Q: How does a small protein hold a surface where greasy and aromatic side chains lie among polar loops? It has to cover the former while satisfying the hydrogen-bonding groups of the latter. Here the target is the streptococcal secreted antigen GbpB/SagA, or PcsB, a peptidoglycan hydrolase, possibly just one domain of it.

The target sequence: MLLNFKLFSQKDTPWAGDWWGDAASWGANAARDGFRTGTTPEVGAIISWNDGALGHVAYVTAVNEEGQIQVLEANYRGQQWVDNFRDWFNPMDTIGEITYIYNN

The starting 90-residue minibinder: DEEERRRVRVDFDAVIDQAERQLERSKAPEGEEVPVRLNLNLRVGPNQTINVTPLARIRRKKKKLSRAEIRKKISPTVLLAAVEVLPALQ

In silico complex, binder last:
């Protein structure tokens, strides 16, 4: 399955995500552009935290029955790589209103 | 090393420098988005690097963006690039 969020490497065509502005705005802007969004975590979704400022996004790689997720994320605590920094964590432990952007 | 399998290393300072130079050279008016081409060298393994050149768009502000602001504005593009190139996710 291919990720619906990208076509960046072959063209100067923006990804859908590139039109969505700051991370905090990705949820609302994805919905505007016809992506399914919601509050239920799902593997393969982008999670967006809208903290009222620039926000944060991550890519969901795992979900469990306790409401925890695993993600890949960039710039977590200023780190110089993309990684699964938090292992299992409650997504509500990060400040911001949560929106999931589904990969369909 | 198992920790290395999921890590994609990116020199964020170099990426921020690229974005800064393009923002400074841009003639776009305040409020318009500046297309910023990021040359990313994504280190996906000990001896494996993948080069990609995604296009990010950064809205021009009246005041100069700080490096911290630029880091946060480019990080979503870096995330999606890394996700695309990781073999375990493809």
């Amino acid at each position: 399955m291919l990720l619906n969020f990208k076509l960046f490497s072959q063209k100067d065509t923006p990804w859908a995500g590139d039109w969505w502005g700051d991370a905090a705005s990705w949820g609302a802007n994805a919905a505007r552009d016809g992506f399914r969004t919601g509050t239920t975590p799902e593997v393969g979704a982008i999670i967006s935290w809208n903290d009222g400022a620039l926000g944060h996004v991550a890519y969901v790689t795992a979900v469990n029955e306790e409401g925890q997720i695993q993600v890949l994320e960039a710039n977590y605590r200023g780190q110089q790589w993309v990684d699964n920094f938090r292992d299992w964590f409650n997504p509500m432990d990060t400040i911001g209103e949560i929106t999931y952007i589904y990969n369909n | 090393d198992e920790e290395e399998r999921r890590r994609v290393r990116v020199d964020f300072d170099a990426v921020i420098d690229q974005a800064e130079r393009q923002l400074e050279r841009s003639k776009a008016p305040e409020g318009e988005e500046v297309p910023v081409r990021l040359n990313l060298n994504l280190r996906v393994g000990p001896n494996q690097t993948i080069n990609v050149t995604p296009l990010a768009r950064i809205r021009r502000k009246k005041k100069k963006l700080s490096r911290a602001e630029i880091r946060k504005k480019i990080s979503p593009t870096v995330l999606l690039a890394a996700v695309e190139v990781l073999p375990a996710l493809q």

A: All the structures and changes in binding here are a computational model's predictions, not measurements. The binder's third helix lies across the target's Trp26, Val57 and Tyr59, while its loop residues Val8 and Val10 pair backbones with target Val82 and Gln80. Each step makes replacements in the incumbent, the best binder so far.

Q: The first step is Val10 to Arg and Asp13 to Glu. Val10 has that backbone bond, and Asp13 grazes target Gln80. What happens?

A: The variant is far less likely to bind, by the model. It has no reliable pose, so contacts cannot explain why.

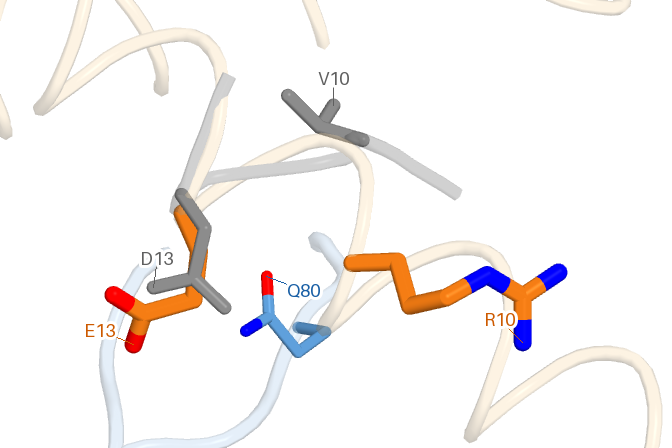
Val10 to Arg and Asp13 to Glu overlaid on the earlier pose near target Gln80, with old side chains gray, new ones orange and target residues blue. In every panel, a dashed line is a polar contact in that particular model; some don't hold up in repeat predictions, and the text doesn't count them.

Q: What about Thr77 to Gln and Leu79 to Ile? Thr77 has no steady partner, while Leu79 rests on target Val57, Ala58, Leu72 and Glu73.

A: They are predicted to diminish binding sharply. Gln77 hydrogen-bonds to the backbone of target Gly17, and Ile79 trades target Ala58 and Leu72 for Ala74. Isoleucine branches close to the backbone and may fit this hollow poorly.

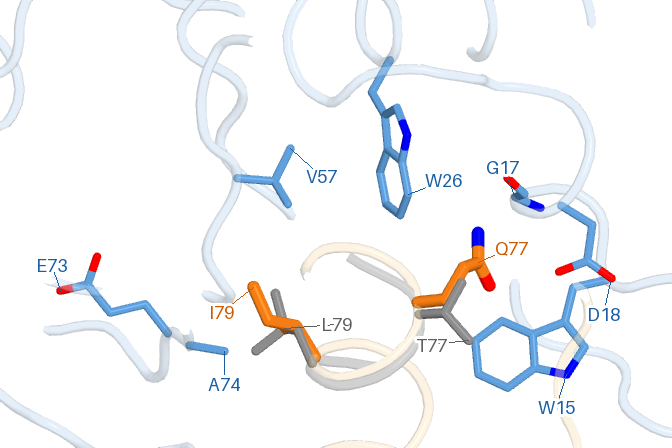
Leu79 to Ile and Thr77 to Gln, with target Gly17, Val57, Glu73 and Ala74.

Q: Next come Arg57 to Pro and Leu80 to Met. Arg57 brushes target Asp18 and Trp19, and Leu80 sits against target Trp26.

A: This design is more likely to bind, by the model, and becomes the incumbent. Pro57 meets target Trp19. Met80 keeps target Trp26 and adds Phe5, Leu7 and Ile46. Its flexible chain plausibly reaches further into this hydrophobic cluster, though either replacement could contribute.

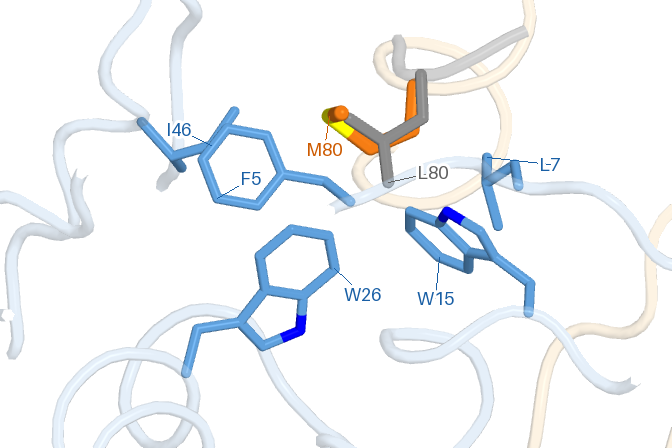
Leu80 to Met among target Phe5, Leu7, Trp26 and Ile46.

Q: And Asp11 to Leu with Pro54 to Gly? These loop residues only skim target Gln80 and Ser9, respectively.

A: The model predicts greatly diminished binding. The pose changes, leaving Leu11 without a steady partner and Gly54 just touching target Val82. Exchanging rigid proline for glycine may loosen a loop that positions the binder.

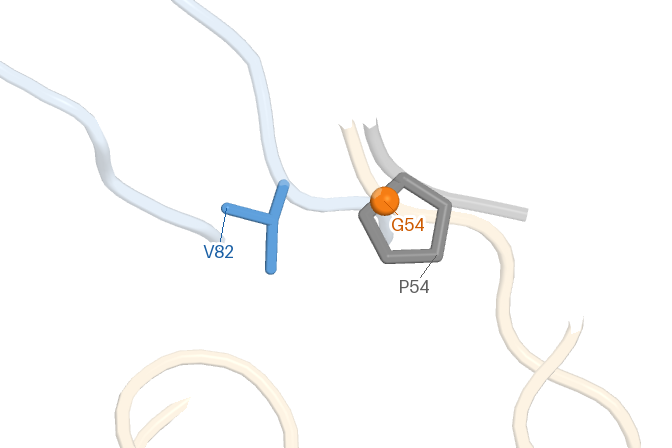
Pro54 to Gly near target Val82, with the old binder overlaid on the new pose.

Q: Lys73 forms a salt bridge with target Asp22 and leans on Leu54. Pro76 nestles against target Ala23, Trp26 and Val57. What of Lys73 to Ala with Pro76 to Arg?

A: By the model, that binder is less likely to bind. Ala73 loses both contacts. Arg76 keeps target Trp26 and bonds to the Gly21 backbone, but leaves Ala23 and Val57. One new hydrogen bond apparently cannot repay the lost charge pairing and packing.

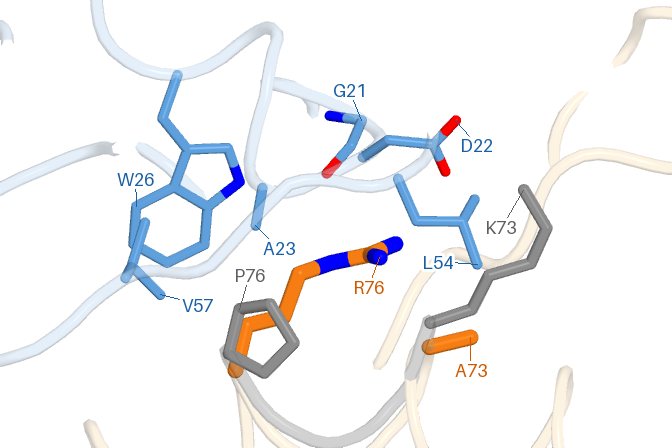
Pro76 to Arg and Lys73 to Ala, with target Gly21, Asp22, Trp26 and Leu54.

Q: Take Thr53 to Leu and Glu69 to Ser. Thr53 has no steady contact, and Glu69 grazes target Leu54.

A: Predicted binding is about the same, so the incumbent stays. Leu53 skims target Phe8, Gln10 and Lys11, and Ser69 still grazes target Leu54. Both seem too peripheral to matter much.

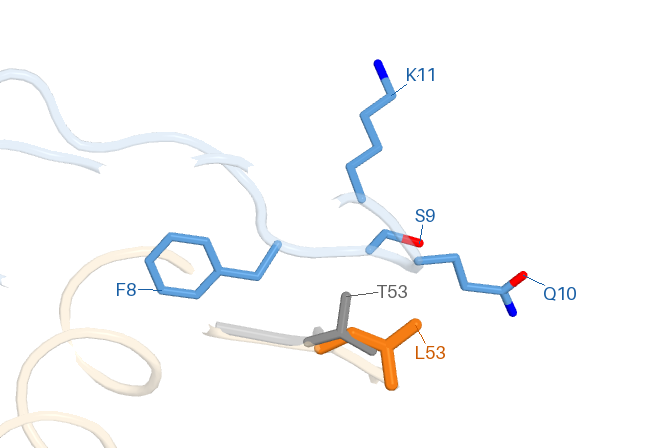
Thr53 to Leu beside target Phe8, Gln10 and Lys11.

Q: Suppose we take Pro76 to Phe, beside target Ala23, Trp26 and Val57, and return Met80 to Leu in the cluster around target Phe5 and Ile46.

A: The pair is predicted to diminish binding severely. Phe76 adds target Asp22, while Leu80 reaches only target Phe8 and Trp26. Binder residues 10 and 12 lose their hydrogen bonds to target Gln80, so the bulky ring may be levering the binder away.

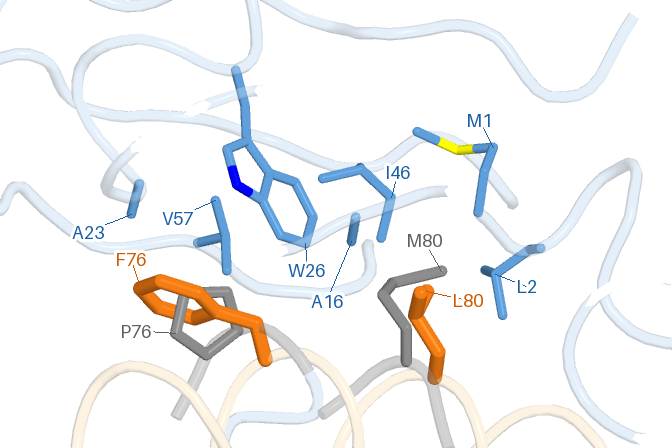
Met80 to Leu and Pro76 to Phe, with target Ala23, Trp26, Ile46 and Val57.

Q: Arg71 hydrogen-bonds to target Asn75 and the backbones of Gly78 and Gln79, while Thr77 lacks a partner. How do Arg71 to His and Thr77 to Phe fare?

A: They make the design much less likely to bind, by the model. Phe77 meets target Asp18, a poor match for a greasy ring. His71 keeps the target Asn75 bond but loses the backbone bonds, probably for lack of reach.

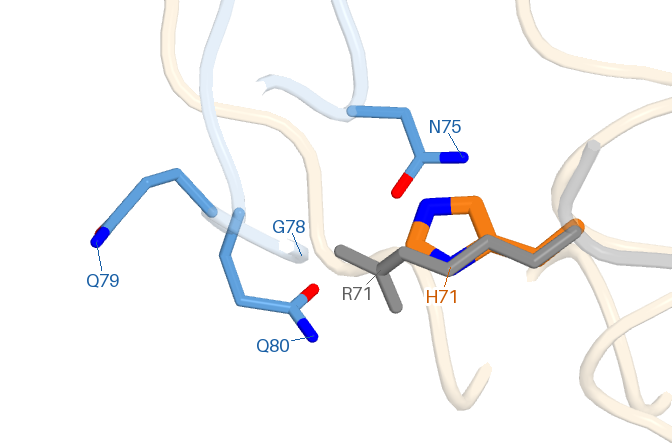
Arg71 to His beside target Asn75, Gly78 and Gln79.

Q: Now Val10 to Trp and Ser75 to Phe. Val10 pairs with the backbone of target Gln80, and Ser75 lightly touches target Ala74 and Asn75.

A: Binding is predicted to diminish steeply. Trp10 keeps its backbone bond and covers target Ala74 and Gln80 through Val82, while Phe75 meets target His56, Val57 and Asn75. But the pose shifts, and binder Arg71 loses its bonds to target Asn75 and Gly78. The rings may crowd out that polar anchor.

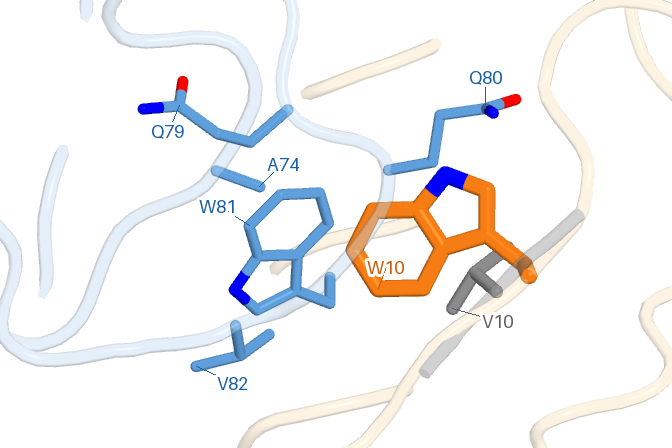
Val10 to Trp against target Ala74, Gln80, Trp81 and Val82.

Q: What follows from Phe12 to Gln with Arg71 to Thr? Phe12 lies on target Gln80 and hydrogen-bonds to it through its backbone, and Arg71 holds the target's Asn75 loop.

A: The model makes this variant far less likely to bind. In a shifted pose, Gln12 touches target Trp81 instead, and Thr71 meets target Asn75 without hydrogen bonding. Two grips on one loop seem to go together.

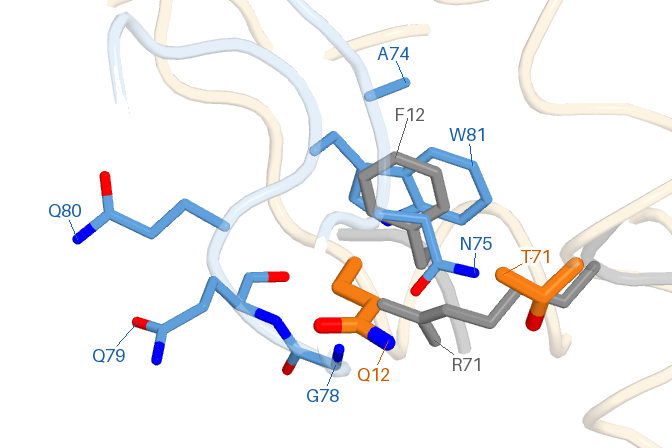
Phe12 to Gln and Arg71 to Thr, with target Asn75, Gln80 and Trp81.

Q: Consider Asp13 to Gln, at the edge of target Gln80, with Pro76 to Phe, against target Ala23, Trp26 and Val57.

A: A large loss of binding is predicted. Gln13 still only grazes target Gln80. Phe76 again adds target Asp22, and binder residues 10 and 12 again lose their Gln80 bonds. The repeat, with Met80 intact, points to the ring's bulk.

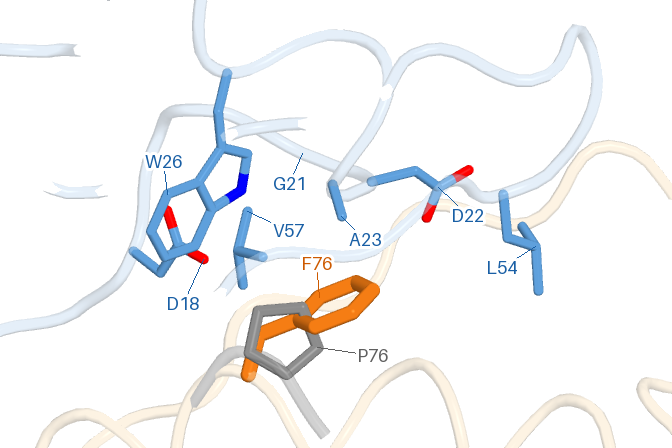
Pro76 to Phe among target Asp22, Ala23, Trp26 and Val57.

Q: How about Phe12 to Trp and Leu55 to Thr? Phe12 rests on target Gln80, and Leu55 brushes target Trp19.

A: These are predicted to boost binding, and both enter the incumbent. Trp12 spreads over target Ala74, Asn75 and Gln80 and hydrogen-bonds to the backbones of Gln79 and Gln80. Thr55 only skims target Trp15, Ala16 and Trp19. The indole, a broad ring with a hydrogen-bond donor, is the likelier cause, though it is not tested alone.

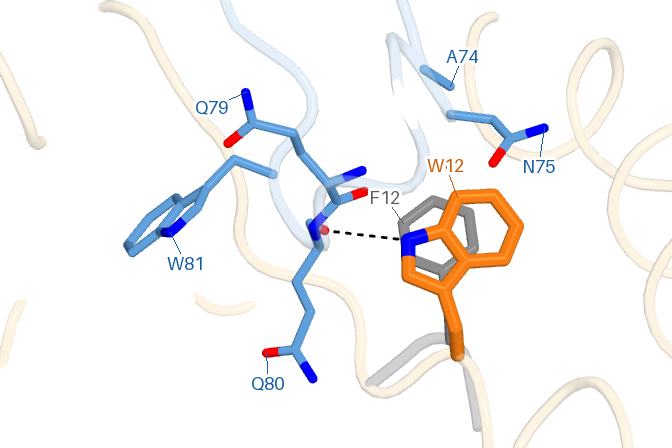
Phe12 to Trp beside target Ala74, Asn75, Gln79 and Gln80.

Q: Neither Ile50 nor Ala56 steadily touches the target. What do Ile50 to Val and Ala56 to Met do?

A: The design is about as likely to bind, by the model, and the incumbent stands. Val50 stays clear, while Met56 reaches target Trp19, a contact that seems to add little.

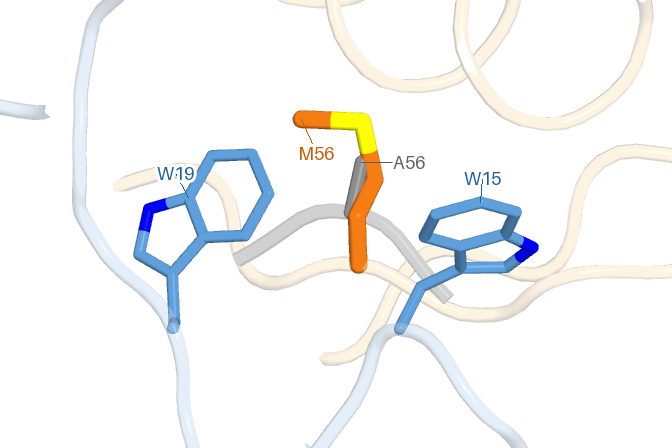
Ala56 to Met near target Trp15 and Trp19.

Q: Then Arg71 to Lys and Ser75 to His? Arg71 bonds to target Asn75, Gly78 and Gln79, and Ser75 grazes target Ala74 and Asn75.

A: Predicted binding hardly moves, and neither is kept. Lys71 retains only the target Gly78 backbone bond, while His75 hydrogen-bonds to target His56 and the Val57 backbone. The gains may offset the losses. Unlike phenylalanine at binder position 75, histidine can satisfy polar neighbors.

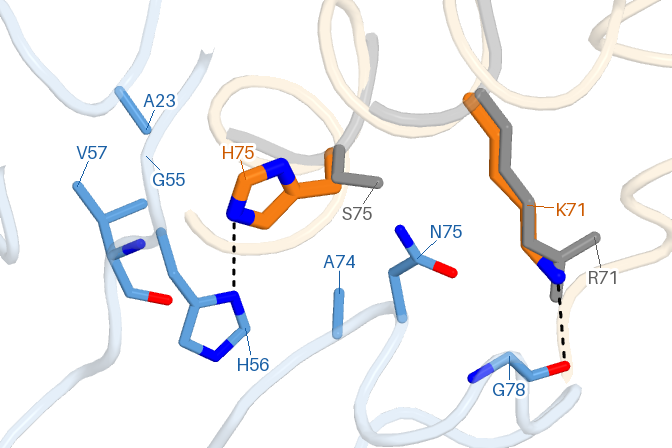
Arg71 to Lys and Ser75 to His, with target His56, Val57, Asn75 and Gly78.

Q: Pro57 lies on target Trp19, and Glu84 now rests on target Phe8. What about Pro57 to Asn and Glu84 to Ile?

A: The model sees essentially no change in binding, so the incumbent holds. Asn57 barely reaches target Pro14, and Ile84 meets target Lys6. Proline looks dispensable here, hinting that Met80 drives the earlier gain.

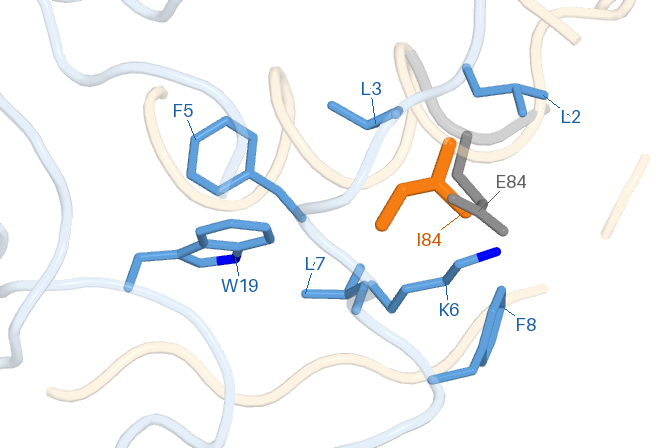
Glu84 to Ile near target Lys6 and Phe8.

Q: And Arg7 to Trp with Leu79 to Ile? Arg7 lies on target Trp81 and forms a salt bridge with Asp83. Leu79 contacts target Val57, Ala58 and Glu73.

A: This variant is far less likely to bind, by the model, and has no trustworthy pose. The salt bridge is necessarily gone, and Ile79 features in a second large drop, but their shares cannot be separated.

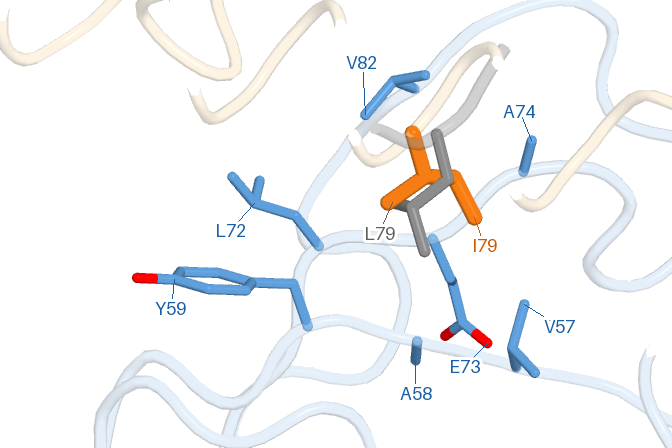
Leu79 to Ile among target Val57, Ala58 and Glu73.

Q: Which design comes out best?

A: The one carrying Phe12 to Trp, Leu55 to Thr, Arg57 to Pro and Leu80 to Met. Its interface is confidently predicted, and by the model it is far more likely to bind than the starting design.

Its sequence: DEEERRRVRVDWDAVIDQAERQLERSKAPEGEEVPVRLNLNLRVGPNQTINVTPTAPIRRKKKKLSRAEIRKKISPTVLMAAVEVLPALQ

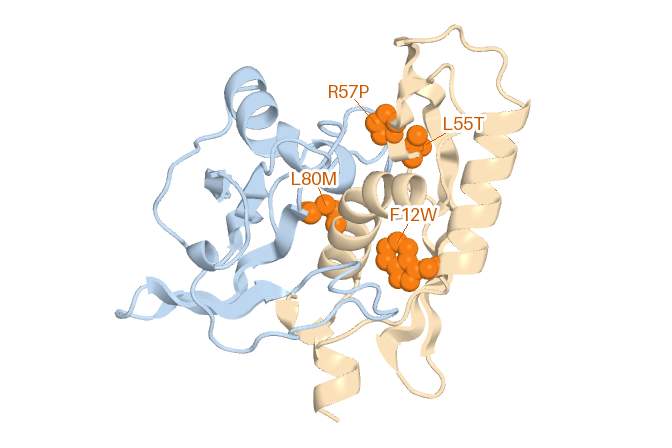
The final complex, with the target pale blue, the binder pale orange and side chains differing from the start as orange spheres.

Q: What does this target want from a binder?

A: Allowing that the replacements come in pairs, the predictions favor two grips. One is the binder's helix, with compact Pro76 against target Ala23 and Trp26, Leu79 on target Val57 and Ala58, and flexible, hydrophobic Met80 among target Phe5, Phe8, Trp19, Trp26 and Ile46. Binder Lys73 adds a salt bridge to target Asp22.

The other holds the target from Asn75 to Asp83. It uses backbone pairing from binder Val8 and Val10, a hydrogen-bonding aromatic at 12, a long donor such as arginine at 71, and Arg7 opposite target Asp83.

The predictions disfavor bulk at binder positions 10 and 76, isoleucine at 79, short side chains at 71 and, less certainly, glycine at 54. Extra contacts at the rim bring little, and added packing appears to help only when the existing hydrogen bonds survive.